# Substitutions in a nanobody against a Rathayibacter DUF1902 protein

The target is a DUF1902 domain-containing protein from Rathayibacter.

Target sequence: MTTRTLAAVAERDGRTWLVSIPELGTALRASTVSEVDTVARAAAAQLLDLPESEIELMTSVRVTPQAGPREPAVRRGAQRP

Starting nanobody, numbered sequentially along the chain: QVQLVESGGGLVQAGGSLRLSCAASGSTSNIIFMGWYRQAPGKQRELVAAITSLGGITYGDFVKGRFTISRGNAKNTVYLQMNSLSVEDTAVYYCAASIQEGGGFGKLYWGQGTQVTVSS

Co-folded model of the target and the binder:
Amino acid sequence: MTTRTLAAVAERDGRTWLVSIPELGTALRASTVSEVDTVARAAAAQLLDLPESEIELMTSVRVTPQAGPREPAVRRGAQRP
Amino acid sequence: QVQLVESGGGLVQAGGSLRLSCAASGSTSNIIFMGWYRQAPGKQRELVAAITSLGGITYGDFVKGRFTISRGNAKNTVYLQMNSLSVEDTAVYYCAASIQEGGGFGKLYWGQGTQVTVSS
Repeated sequence: MTTRTLAAVAERDGRTWLVSIPELGTALRASTVSEVDTVARAAAAQLLDLPESEIELMTSVRVTPQAGPREPAVRRGAQRP
Repeated sequence: QVQLVESGGGLVQAGGSLRLSCAASGSTSNIIFMGWYRQAPGKQRELVAAITSLGGITYGDFVKGRFTISRGNAKNTVYLQMNSLSVEDTAVYYCAASIQEGGGFGKLYWGQGTQVTVSS
């Protein structure tokens, strides 16, 4: 079985999750983290006109730390100005 | 209306480095993510790197830690630091922004591209 592998990024944004699929040039929202894969796979399948079974997502989940101190000064794996 | 202006391309020897810049102007509040895509002659356009408005980053598989995307303070400027360049990196590099139109999915808008040429 040949599958299309896509990278996705899921980021918490308030009460929902922003799910980005940059290879497809798009983004969408999921209500909970448990729904991220389902929503992203369905969107990818629709945009590519492929069955969902032919889609493989490599999803990175990000939660910005919001411990007691506001805005922890952390440099994540990505460079930030 | 969003305009994307790239700069920083050029000719560089293999093993060298370049830094690309892209500034978005106009109606930028709808930008979901910005990124860099490239296209070599006879090849399809491919993702190099993207950064979302929330800071999430994606790299294309071929990058392998050699390139770094970052964002300016105003979130309307992105940079691509390209290190350890090889001849296979020769391409036109396009800045792009994913912008939500109406109630649908985000859609990419493109800059005009900047040529990067790596000589051996």

All structures and binding outcomes here are computed, not measured, and may be mistaken.

## 1. L54T

Q: What happens when L54T puts a smaller, polar residue in the binder's CDR2?

A: Predicted binding is far weaker. Leucine lies against target E11, D13 and L18, with a backbone hydrogen bond to target R62. The threonine variant cannot be placed reliably, perhaps because it offers too little nonpolar surface. L54 stays.

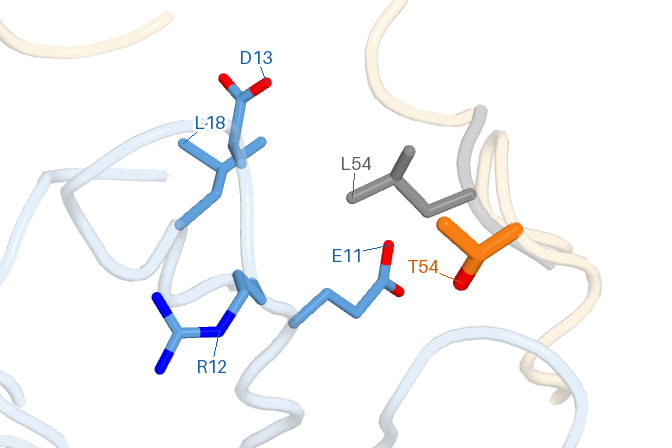
L54T, with the old side chain gray, the new one orange, and target E11, R12, D13 and L18 blue. Throughout, dashed lines are the polar contacts of just the one model drawn; the text counts only contacts that most of the models share.

## 2. G56W

Q: How does G56W, adding a large ring to CDR2, fare?

A: It ranks lower, so G56 stays. The glycine backbone hydrogen-bonds to target E11, while the variant's position is uncertain. Tryptophan may obstruct that close approach.

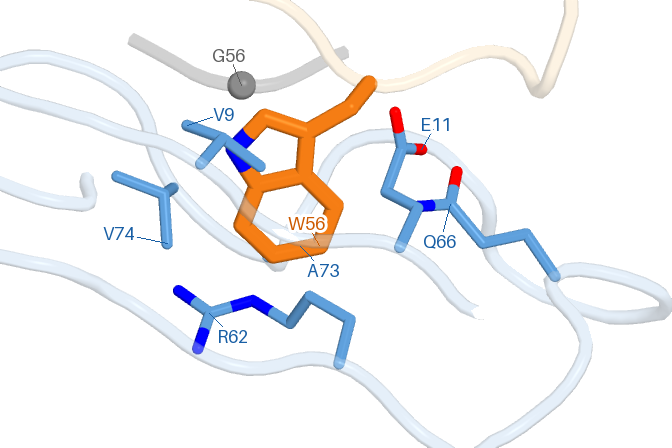
G56W with target V9, E11 and R62.

## 3. Q100E

Q: What does a negative charge in CDR3, through Q100E, do?

A: It makes a better predicted binder, which becomes the parent sequence. Glutamine has no lasting partner, whereas glutamate forms a salt bridge with target R29, the likely source of the gain. The binder also shifts: its framework Y37 gains a hydrogen bond to the target G25 backbone, while its F33 and G106 lose contacts with target T26, and its A50 leaves target P22.

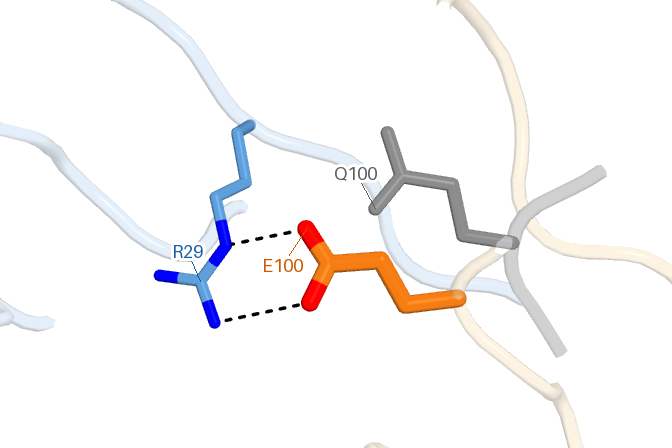
Q100E with target R29, the old binder overlaid on the new pose.

## 4. T52L

Q: What if T52L trades a CDR2 hydroxyl for more hydrocarbon?

A: The variant ranks far lower and is dropped. Threonine touches and hydrogen-bonds to target E11. Leucine's larger side chain cannot make that bond, which may explain why no dependable complex emerges.

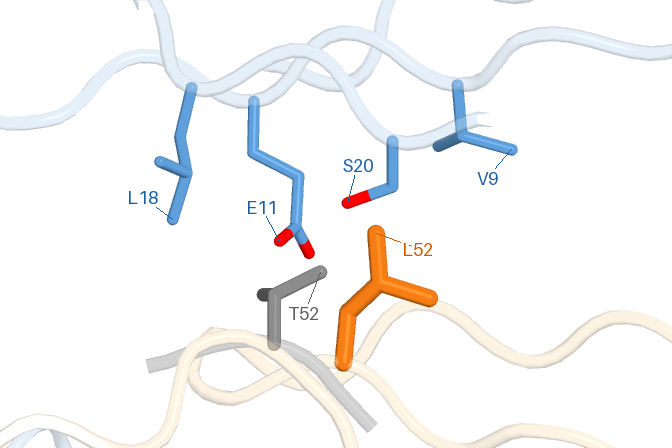
T52L with target E11, L18 and S20.

## 5. S98G

Q: What follows when S98G removes a CDR3 side chain?

A: Predicted binding weakens, so S98 remains. Serine grazes target G25, T26 and A27, while glycine keeps no consistent contact. Binder F33 also loses target S20, and binder Y37 its bond to the target G25 backbone. Even a light touch may help seat neighbouring residues.

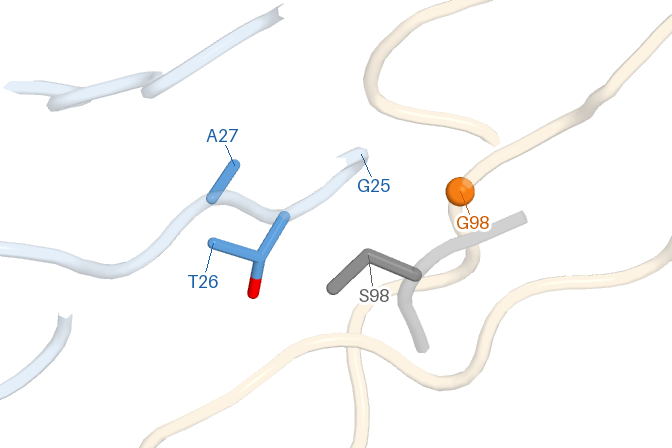
S98G with target G25, T26 and A27.

## 6. T52Y

Q: How does T52Y, with its hydroxyl on an aromatic ring, compare?

A: It is a far poorer predicted binder than the parent sequence, with no trustworthy placement. Tyrosine probably holds its hydroxyl too far out to reproduce threonine's bond to target E11.

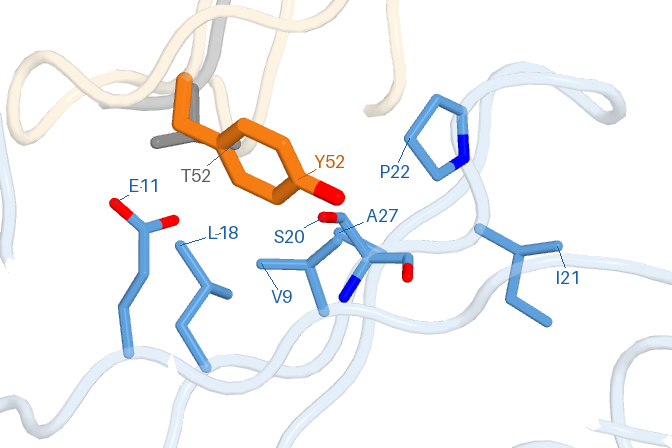
T52Y overlaid on the earlier pose, with target E11, L18, S20 and P22.

## 7. L54I

Q: What does moving a side-chain branch, through L54I, change?

A: The ranking is about level, and L54 stays. Both isomers rest against target E11, D13 and L18, despite some reshuffled packing elsewhere. Set beside step 1, this suggests that nonpolar bulk matters more than branching.

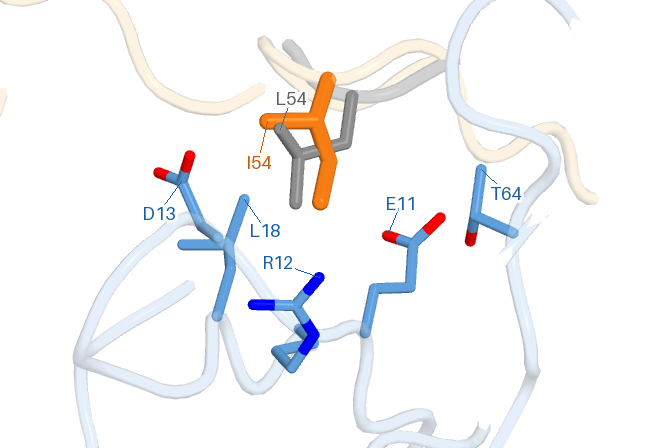
L54I with target E11, D13 and L18.

## 8. F33K

Q: What happens when F33K replaces a CDR1 ring with a positive charge?

A: Predicted binding is much weaker, and the substitution is dropped. Phenylalanine covers target S20, P22 and G25; the lysine variant finds no convincing fit. Burying a charge against this uncharged patch is probably costly.

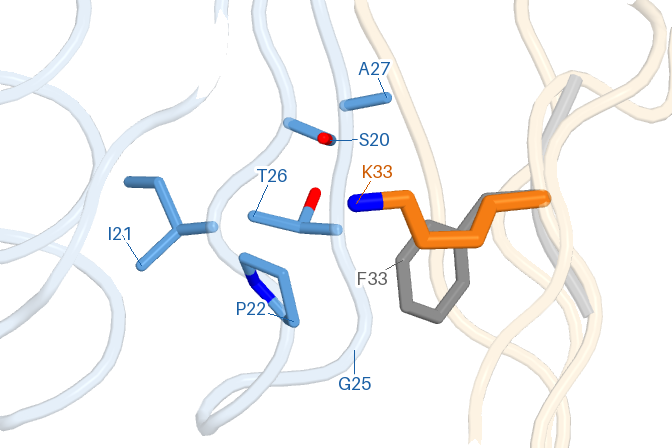
F33K overlaid on the earlier pose, with target S20, P22 and G25.

## 9. T52R

Q: How does T52R, a long, positive side chain in CDR2, perform?

A: It ranks far below the parent sequence. Arginine could in principle pair with target E11, threonine's partner, but the modelled complex is unreliable. Complementary charge seemingly cannot offset the extra length.

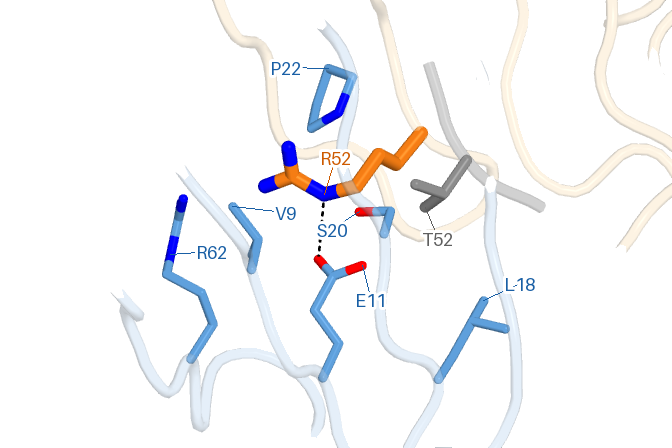
T52R with target E11, L18 and R62.

## 10. T52F

Q: What about T52F, a nonpolar ring at that position?

A: This is a much poorer predicted binder, so T52 stays. Phenylalanine lacks the hydroxyl that bonds to target E11, and its placement is unresolved. Every replacement tried here is larger than threonine, so crowding and loss of the bond cannot be separated.

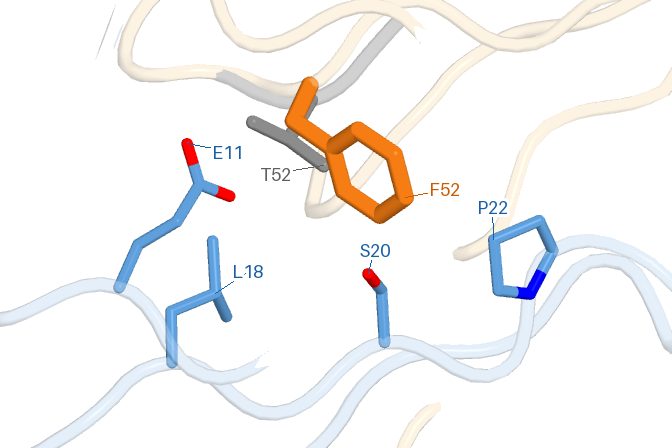
T52F overlaid on the earlier pose, with target E11, L18, S20 and P22.

## 11. G55L

Q: What comes of adding a hydrophobic side chain to CDR2 with G55L?

A: Predicted binding is essentially unchanged, and G55 remains. Glycine only brushes target E11, and leucine only brushes target E11 and R62. The position appears peripheral, with room to spare.

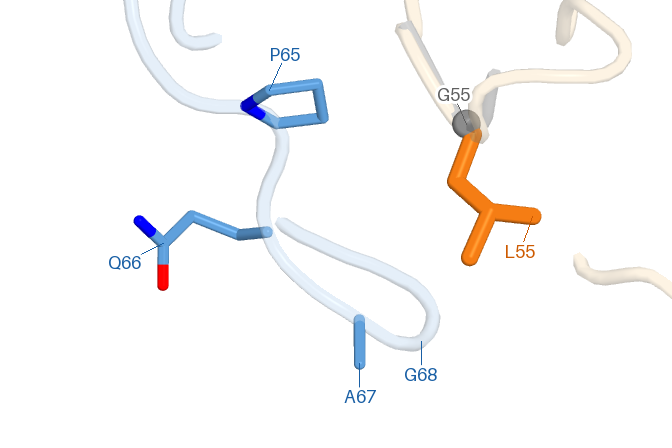
G55L with target P65, Q66, A67 and G68.

## 12. F33Q

Q: How does F33Q, a neutral amide replacing the CDR1 ring, fare?

A: It ranks far higher and becomes the parent sequence. Where phenylalanine only packs, glutamine hydrogen-bonds to target S20 and the G25 backbone, and touches A27. Binder S98 gains a bond to the target A27 backbone as binder G106 loses its own, and binder T52 and L108 reach target L18 and L47, respectively. Given lysine's result, this patch seems to favor an uncharged hydrogen-bonding partner.

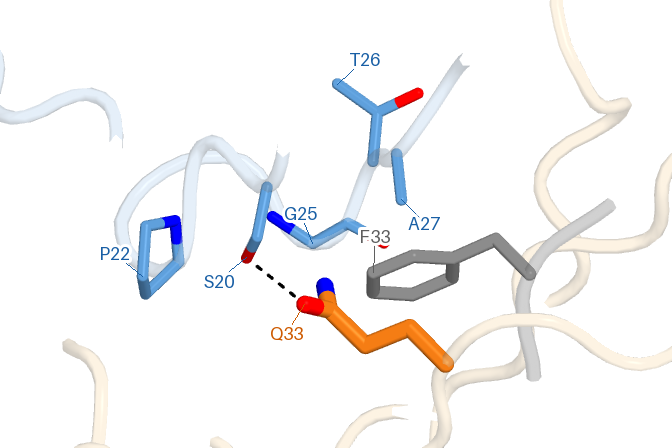
F33Q with target S20, G25 and A27.

## 13. L54H

Q: What does a polar ring in CDR2, through L54H, do?

A: Predicted binding is weaker, so L54 is retained. Histidine hydrogen-bonds to target D13 but gives up leucine's packing against target E11 and L18, and binder G56 loses its backbone bond to target E11. The new bond apparently does not repay those losses.

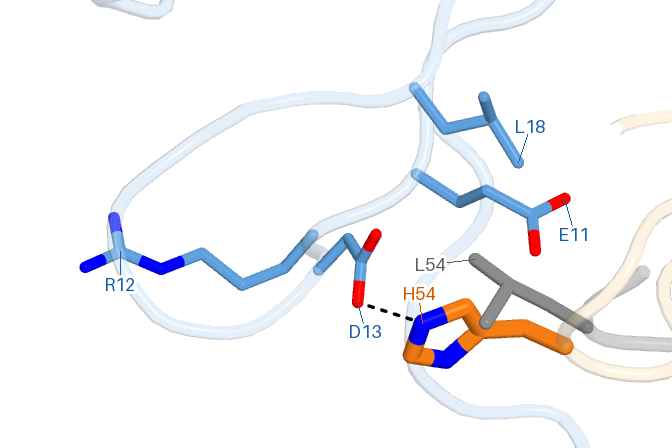
L54H with target E11, D13 and L18.

## 14. I32L

Q: What follows from I32L, an exchange of isomers in CDR1?

A: The variant is a better predicted binder and becomes the parent sequence. Leucine keeps isoleucine's contacts with target L18 and A27 and also reaches target L28, plausibly a closer hydrophobic fit. Binder E100 loses packing against target R29 but keeps the salt bridge.

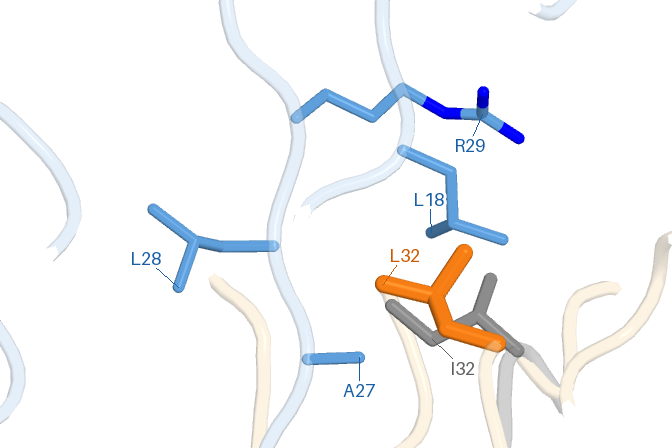
I32L with target L18, A27 and L28.

## 15. S98F

Q: How does S98F, placing a bulky ring in CDR3, compare?

A: It ranks lower and is dropped. Phenylalanine still meets target T26 and A27 but loses serine's hydrogen bond to the A27 backbone. Binder L32 also loses target L28, and binder Q33 its bond to target S20, suggesting that the ring pushes its neighbours out of place.

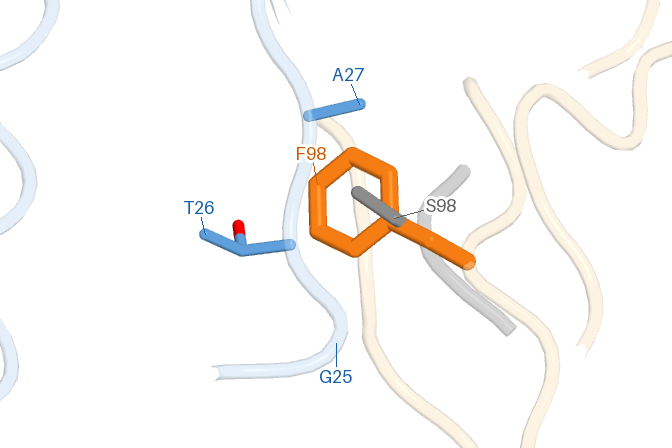
S98F with target G25, T26 and A27.

## 16. S98A

Q: What if S98A removes only the hydroxyl?

A: Predicted binding holds about steady, and S98 stays. Alanine keeps the packing against target T26 and A27 without serine's hydrogen bond, while binder Q33 gains a bond to the target T26 backbone. Alongside glycine and phenylalanine, this suggests that a small side chain matters more than the hydroxyl.

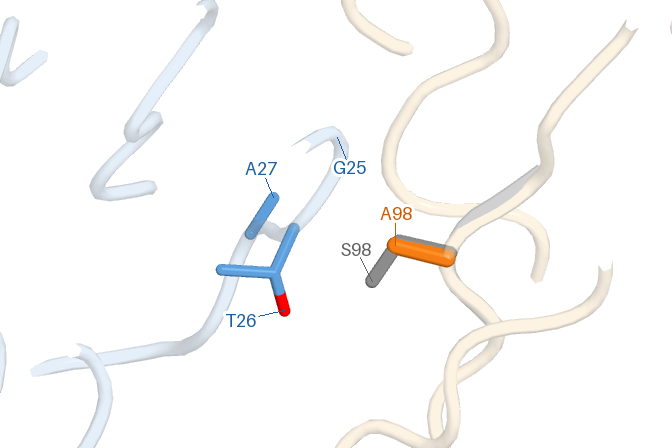
S98A with target G25, T26 and A27.

## What the predictions favor

The best design carries I32L, F33Q and Q100E. It ranks far higher than the start, and its interface is modelled with confidence.

Final sequence: QVQLVESGGGLVQAGGSLRLSCAASGSTSNILQMGWYRQAPGKQRELVAAITSLGGITYGDFVKGRFTISRGNAKNTVYLQMNSLSVEDTAVYYCAASIEEGGGFGKLYWGQGTQVTVSS

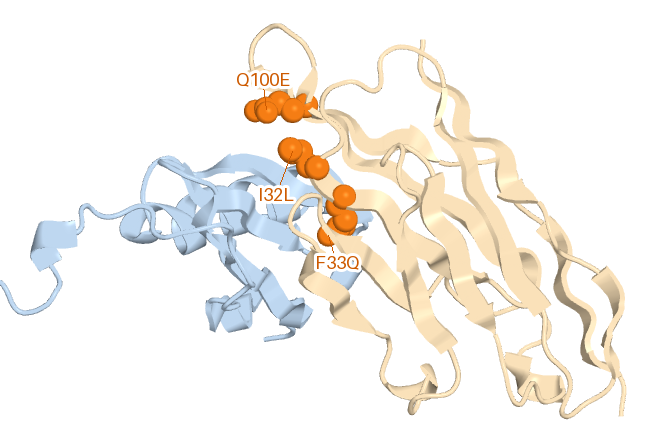
The final complex, target pale blue and binder pale orange, with I32L, F33Q and Q100E as orange spheres.

In the binder's CDR1, the predictions favor leucine at 32 against target L18, A27 and L28, and a neutral amide at 33 to bond with target S20 and the G25 backbone. In CDR2, they favor threonine at 52 for target E11, leucine or isoleucine at 54 across target E11, D13 and L18, and glycine at 56, whose backbone bonds to target E11 and R62. In CDR3, they favor serine or alanine at 98 against target T26 and A27, and a negative charge at 100 facing target R29.

The binder's Y37, L47, I57, T58 and L108 also contact the target in the final model, but no substitution tests them.

The predictions argue against larger residues at binder position 52, lysine at 33, polar replacements at 54, tryptophan at 56, and either glycine or a bulky ring at 98.